# Mutating a nanobody against Snaclec A13

The target is Snaclec A13 from Macrovipera lebetinus, or possibly one domain of it: DQDCLPGWSFYEGHCYKVFNVKKTWEDAEKFCQKQSNGKHLATIEWLGKANFVAELVTLMKLETHVWIGLRVEDKRQQCSSHWTDGSAVSYENVVHNTKCFGLDQKTGYRTWVALRCELAYHFICMSRVPR

The starting nanobody, numbered sequentially along its chain, is: QVQLQESGGGLVQPGSSLRLSCAASGFNLEESAMHWVRQAPGKGPEWVSIIIGKGGLTNYATSVKGRFSISRDNPSKTLYLQMNSLRPEDSAVYYCARALQIGNRYSLPFEPGVYRGQGTQVTVSS

A model of the two together, with the target as the first chain:
């Protein structure tokens, strides 16, 4: 009933996989979306999920932070993102107003840590159980 | 002493709007990471939204994105959740929560030691 595809691990109605490649936050999210049953970077919002993920990461002997599916940005600036001459606000300004989150290696992956989105880390994808 | 008090819940019809409030005291709301979370009977906890930093950086759970808006008014020390186009699936007790923060590290929204108020009930039913 609760079978995930080979290489994916089941937890409470979803399947998870840590990938042993490093990507920026945006590239990791795109990678997850392209998996046959992976849809997004995983959301890890409570201790049960965090403990489960920490076990997966530890088994793989990863020694870096791990990207998760949380990015925050200033929504008010998106509505006025053009200069008066119609040109777009630079992408560097948009990037400086965002923070991306990973699981914190220093706490054994049991806290969120805010990181620059351009950094490359390992990551965890989440999907529904395949049909 | 940190104190959080949610209000503004109620019984409404599908498609309605509600604005939840969270009165905060005992800490600097402007500098804190704040969440809205919810829990329906018989279901696990669900993260809804976050606001962090002086710039008010935000994000939302996919299930509410485009319908809910988190904001805060720092002078009045009040956090808000504007909920539009409510659905029966949004029925839950809603909590505001202050993340524990050391530098760039944040506690999980449902960890022991994270302070949450007593919650406010939202029921969406025809």

All complexes here are computer models, and the binding outcomes are predicted from them, not measured.

## p.Thr58Ile

Thr58, in the binder's CDR2 loop, shares a backbone hydrogen bond with target Glu73. With isoleucine here, predicted binding is weaker. The variant has no reliable modeled pose, so contacts cannot explain the result. The starting nanobody remains the parent sequence, on which the next mutation is made.

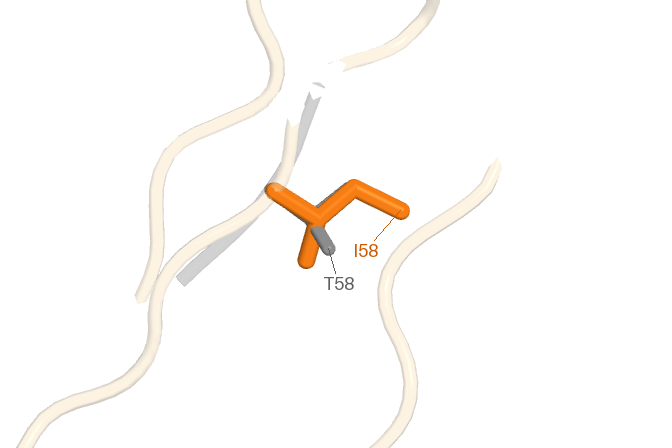
p.Thr58Ile, with the old binder overlaid on the new pose: the old side chain is gray and the new one orange, while target residues, otherwise blue, are too distant to draw. Each close-up shows one of several predicted models, with close polar atoms joined by dashes; a bond that most other predictions lack is treated as absent in the text.

## p.Tyr106Phe

In CDR3, binder Tyr106 rests against target Phe101 and pairs its backbone with target Trp112. The phenylalanine variant ranks lower, and its placement on the target is uncertain. Only the hydroxyl has been removed, which suggests that this group matters in some way.

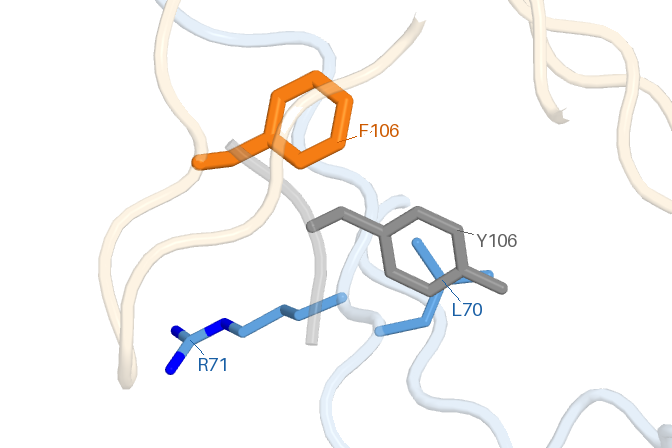
p.Tyr106Phe with target Leu70 and Arg71, the old binder overlaid on the new pose.

## p.Gly55Arg

Binder Gly55, in CDR2, just grazes target Asp74. Predicted affinity decreases with arginine, and no convincing binding arrangement emerges. Although arginine could pair with an aspartate, the loop may need glycine's small size or backbone freedom.

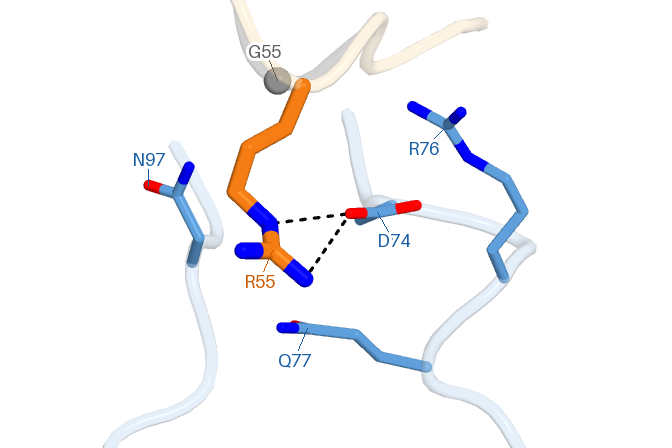
p.Gly55Arg with target Asp74, Arg76, Gln77 and Asn97.

## p.Leu57Ile

Leu57 of the binder's CDR2 lies against target Val72, Glu73, Asp74, Asn97 and Lys99. Swapping it for isoleucine weakens predicted binding. The mutation moves the side chain's branch closer to the backbone, but the model is too uncertain to show what that does to the contacts.

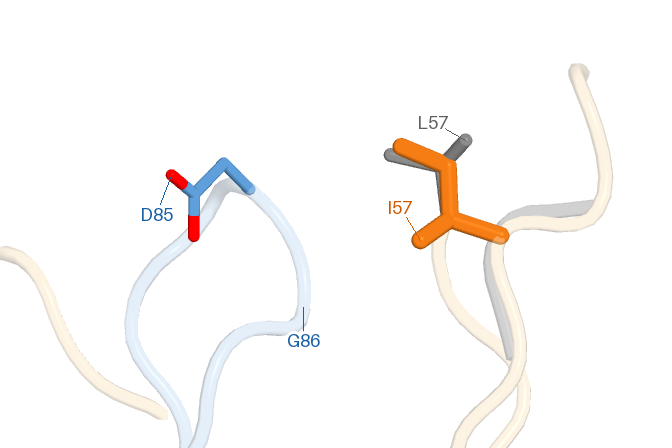
p.Leu57Ile with target Asp85 and Gly86, the old binder overlaid on the new pose.

## p.Glu111Trp

Binder Glu111, in CDR3, makes only glancing contact with target Arg110. With tryptophan, predicted binding is stronger, and this variant becomes the parent sequence. The new side chain also just brushes Arg110, so the contacts do not explain the gain. An uncharged ring may suit the surroundings, which include target Leu47, better than a carboxylate does.

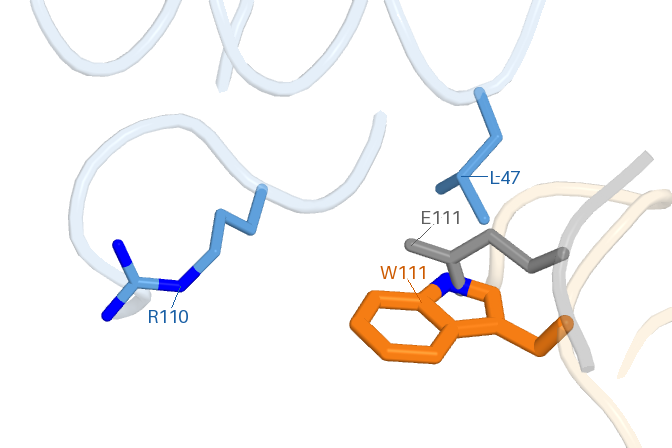
p.Glu111Trp with target Leu47 and Arg110.

## p.Phe110Ile

Next door in CDR3, binder Phe110 covers target Glu45, Trp46 and Leu47. Isoleucine ranks lower, so phenylalanine stays. The smaller residue keeps Trp46 and Leu47 but loses Glu45, and the binder gains some contacts elsewhere while losing others. A broad ring probably spans this patch better.

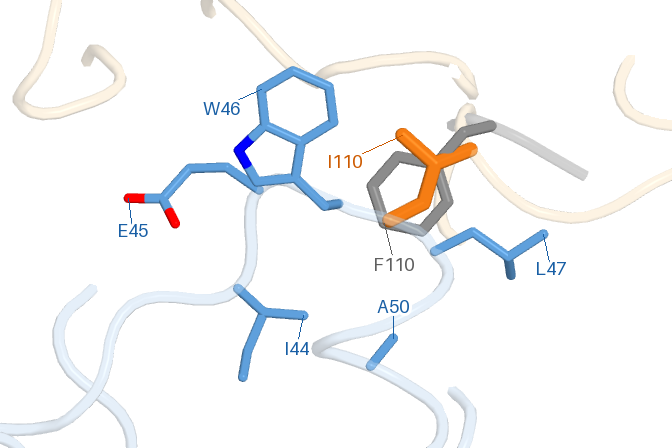
p.Phe110Ile with target Ile44, Glu45, Trp46, Leu47 and Ala50.

## p.Asn104Leu

Binder Asn104, in CDR3, sits against target Ala114 and hydrogen bonds to its backbone through both main chain and side chain. Predicted affinity decreases with leucine. Only the main-chain bond survives, and a nonpolar side chain may be a poor neighbor for the target's polar backbone groups.

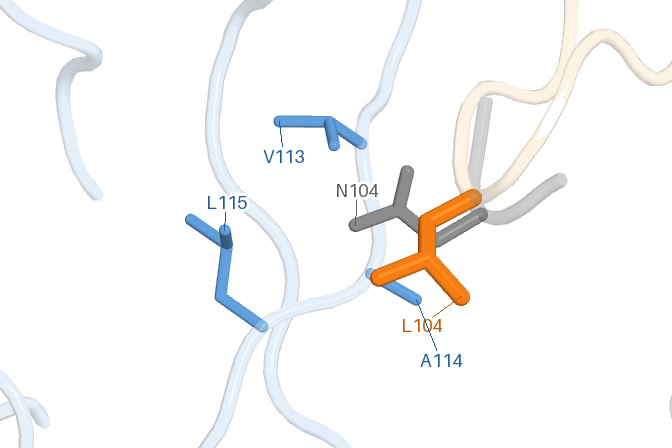
p.Asn104Leu with target Val113, Ala114 and Leu115.

## p.Asn59Tyr

In CDR2, binder Asn59 nestles against target Leu70, Arg71 and Val72 and hydrogen bonds to the backbone of Arg71. Tyrosine gives weaker predicted binding, and the variant cannot be placed with confidence. The bulky ring plausibly fails to fit where the compact amide reaches the target's backbone.

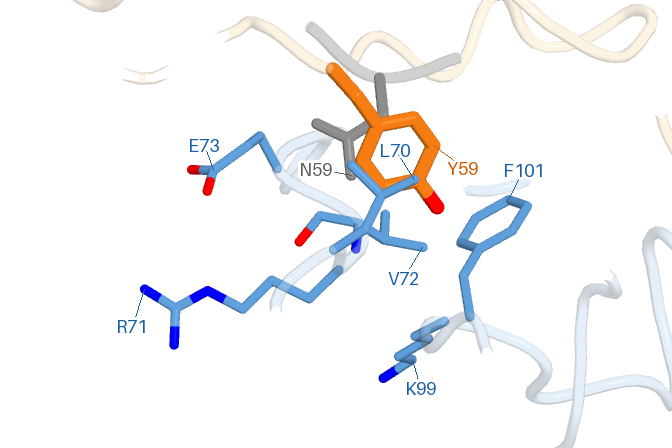
p.Asn59Tyr with target Leu70, Arg71, Val72, Glu73, Lys99 and Phe101.

## p.Leu57Val

In the current parent sequence, binder Leu57 touches target Val72, Glu73 and Asp74. Valine ranks slightly lower. It reaches the same residues, so local contacts offer little explanation. Elsewhere, the backbone bond between binder Thr58 and target Glu73 is among the contacts lost, though that need not be the cause.

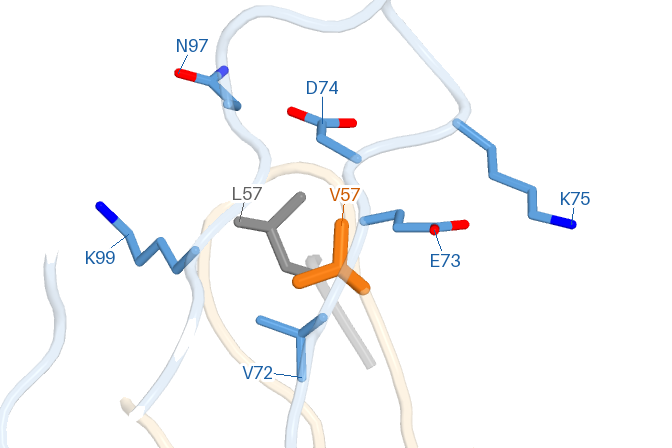
p.Leu57Val with target Val72, Glu73, Asp74, Lys75, Asn97 and Lys99.

## p.Leu57Gly

Glycine removes the side chain that binder Leu57 lays along target Val72, Glu73 and Asp74. Predicted binding is about the same, and the parent sequence keeps leucine. Gly57 only skims Val72 and Glu73, while binder Ile52 picks up target Asp74, perhaps compensating. The bond from binder Thr58 disappears here too, so its loss is not necessarily costly.

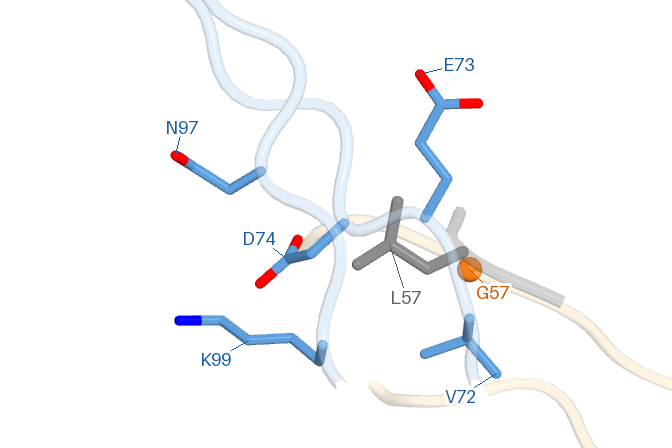
p.Leu57Gly with target Val72, Glu73, Asp74, Asn97 and Lys99.

## p.Pro109Tyr

Pro109, in the binder's CDR3, leans on target Trp112. Replacing it with tyrosine decreases predicted affinity and leaves the pose unresolved. Proline restricts the backbone and may hold this loop in shape, a job that a larger, more flexible residue would do poorly.

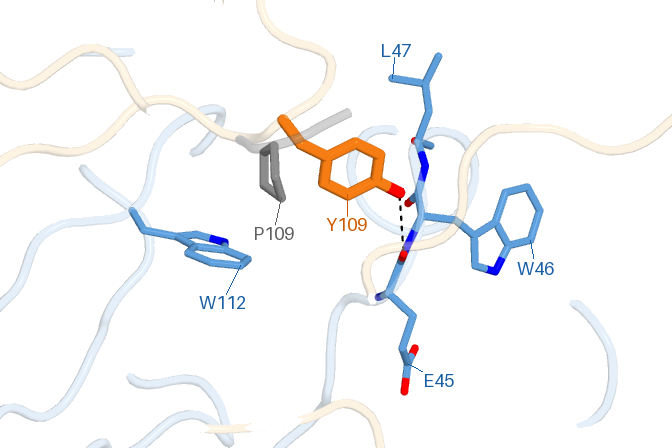
p.Pro109Tyr with target Glu45, Trp46, Leu47 and Trp112.

## p.Asn104Asp

Aspartate keeps the shape of binder Asn104, which hydrogen bonds to target Ala114, but adds a negative charge. The variant ranks about level with the parent sequence and is not carried forward. Asp104 loses the hydrogen bonds and hardly meets Ala114, while binder Pro45 gains a backbone bond with target Leu47. Given the leucine result, a small polar residue may matter more here than those particular bonds.

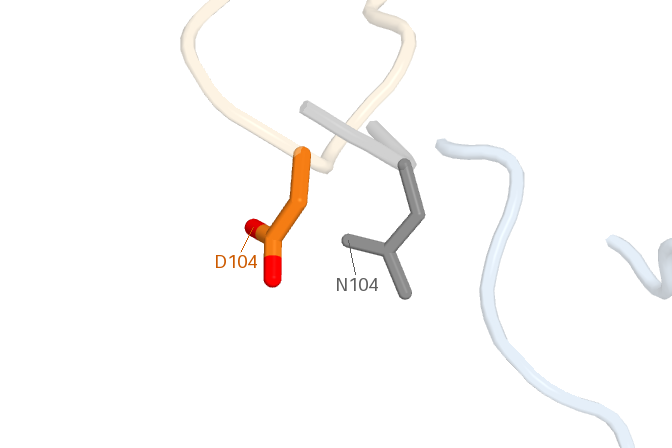
p.Asn104Asp, the old binder overlaid on the new pose, with no target residue near enough to draw.

## p.Leu57Ser

Serine puts a small polar group where binder Leu57 meets target Val72, Glu73 and Asp74. Predicted binding is far weaker, with no dependable pose. Lost bulk alone cannot be the reason, since glycine is tolerated. One possibility is that the hydroxyl is partly buried without a hydrogen-bond partner.

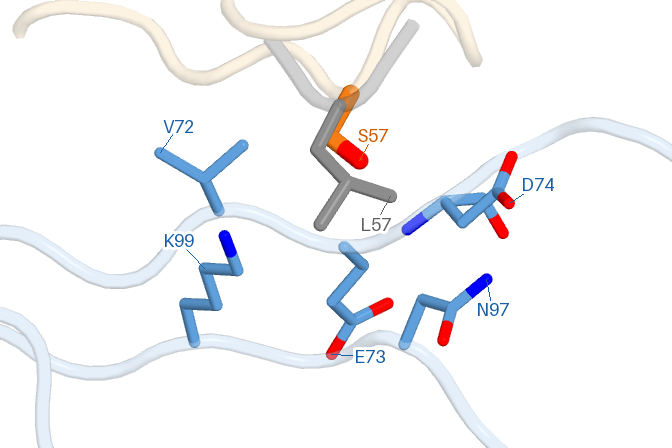
p.Leu57Ser with target Val72, Glu73, Asp74, Asn97 and Lys99.

## p.Thr58Ile alongside p.Glu111Trp

Binder Thr58, with its backbone bond to target Glu73, again changes to isoleucine, now in a binder carrying Trp111. Predicted affinity increases, and the mutation joins the parent sequence. Ile58 keeps the bond and adds contact with target Lys75, possibly along the lysine's hydrocarbon stem. That may help, but the same mutation ranks lower in the starting nanobody, so its effect appears to depend on the rest of the sequence.

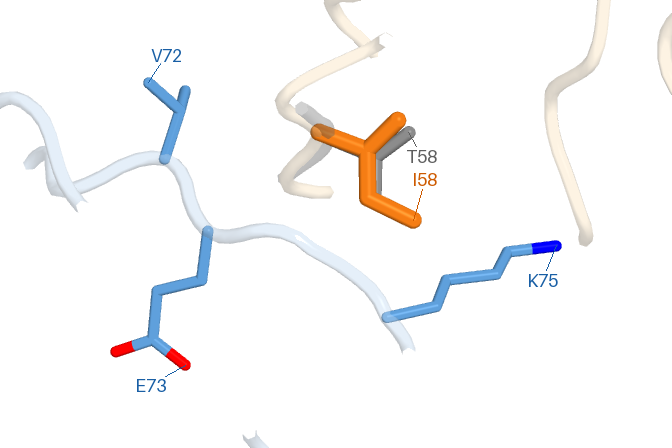
p.Thr58Ile with target Val72, Glu73 and Lys75.

## p.Trp111Phe

Binder Trp111 now rests against target Leu47 and Arg110. Phenylalanine leaves predicted binding essentially unchanged, and tryptophan is retained. The smaller ring keeps Leu47 and lets go of Arg110, suggesting that an aromatic group beside the leucine is enough.

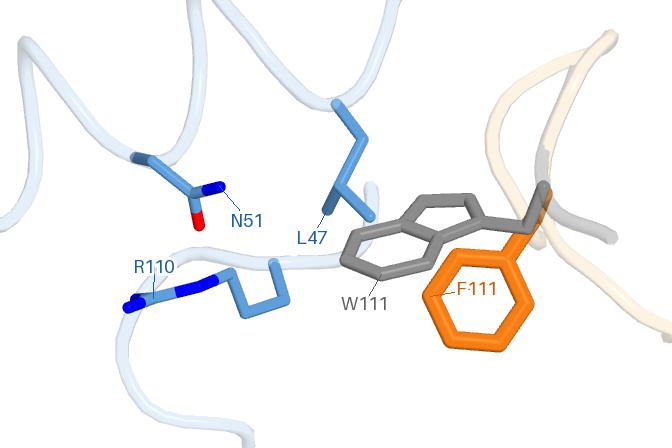
p.Trp111Phe with target Leu47, Asn51 and Arg110.

## p.Leu100Glu

Leu100, in the binder's CDR3, has no consistent contact with the target. The glutamate variant ranks about the same and is set aside. Glu100 finds no steady partner either, and although some contacts shift elsewhere, this position seems to contribute little to the interface.

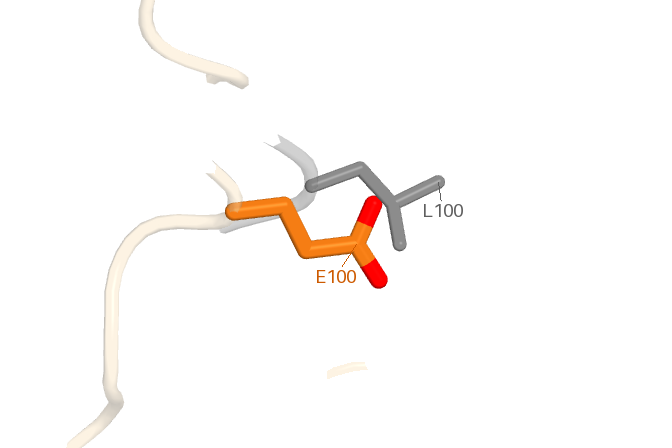
p.Leu100Glu, with no target residue close enough to show.

## p.Tyr106Ile

Isoleucine replaces the ring of binder Tyr106, the residue that contacts target Phe101 and bonds to the backbone of target Trp112. Predicted binding weakens. Ile106 preserves both interactions, but contacts shift elsewhere, with binder Asn59 losing its packing against target Arg71 and Val72. Since phenylalanine also ranks lower, the complete tyrosine side chain may help seat the binder.

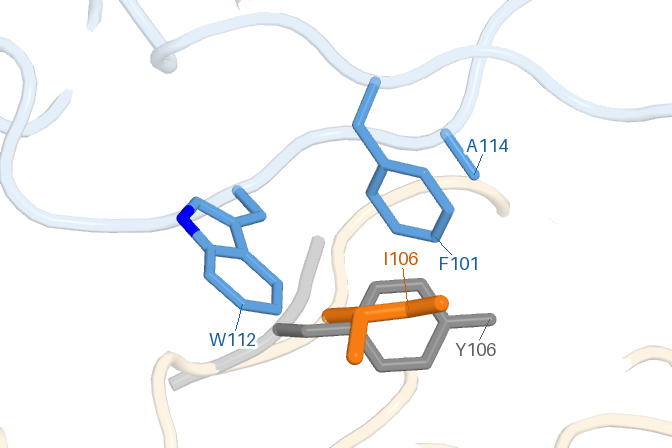
p.Tyr106Ile with target Phe101, Trp112 and Ala114.

## p.Ile102Glu

Binder Ile102 is another CDR3 residue without a lasting target contact. Predicted affinity holds roughly steady with glutamate, and isoleucine stays. Glu102 does not engage the target either, which probably explains why such a large chemical change matters so little.

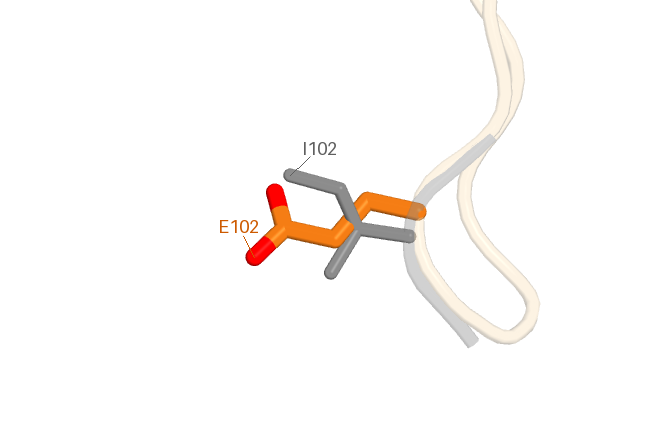
p.Ile102Glu, with no target residue within drawing range.

## p.Leu108Phe

In the parent sequence, CDR3 residue Leu108 contacts just target Trp112. The phenylalanine variant ranks higher and is adopted. Phe108 retains that contact and also reaches target Ala50, Leu103, Arg110 and Thr111, while binder Trp111 gives up Arg110. The larger ring appears to fill a partly hydrophobic hollow that leucine leaves open.

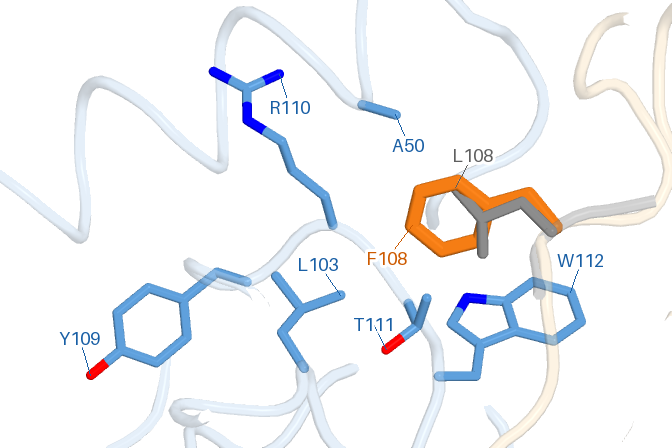
p.Leu108Phe with target Ala50, Leu103, Tyr109, Arg110, Thr111 and Trp112.

## p.Thr58Ile, p.Leu108Phe and p.Glu111Trp together

The best design overall carries these three mutations. It ranks far higher than the starting nanobody, and its interface is predicted with moderate confidence.

Its sequence is: QVQLQESGGGLVQPGSSLRLSCAASGFNLEESAMHWVRQAPGKGPEWVSIIIGKGGLINYATSVKGRFSISRDNPSKTLYLQMNSLRPEDSAVYYCARALQIGNRYSFPFWPGVYRGQGTQVTVSS

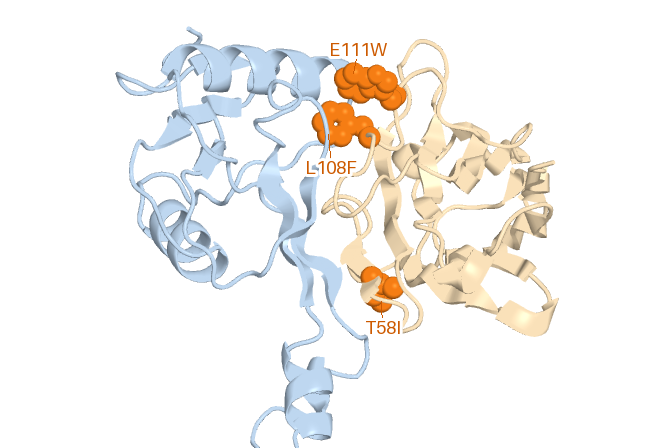
The final complex, with the target pale blue, the binder pale orange and the mutated side chains Ile58, Phe108 and Trp111 as orange spheres.

## What this target wants from a binder

The predictions favor an aromatic CDR3. Binder Phe108 fits among target Ala50, Leu103 and Trp112, and binder Phe110 covers the target stretch from Ile44 to Leu47. Either tryptophan or phenylalanine serves at binder position 111, beside target Leu47. Binder Tyr106 is preferred against target Phe101, and binder Pro109 against target Trp112.

Hydrogen bonds to the target's backbone accompany this packing. In the final model, binder Trp47, Ile58, Asn59, Asn104 and Tyr106 bond to target Glu45, Glu73, Arg71, Ala114 and Trp112, respectively, and binder Arg105 forms a salt bridge with target Asp104. Compact polar side chains are favored at binder positions 59 and 104. In CDR2, leucine suits position 57, with glycine about equal. Isoleucine helps at 58 only in the tested background containing Trp111, and its contact with target Lys75 does not persist in the final model.

On the binder, the predictions argue against serine or isoleucine at 57, and mildly against valine there. They also disfavor arginine at 55, tyrosine at 59 or 109, leucine at 104, phenylalanine at 106, and isoleucine at 106 or 110. Positions 100 and 102 accept glutamate with little predicted change, so the side chains to choose most carefully are those that face the target.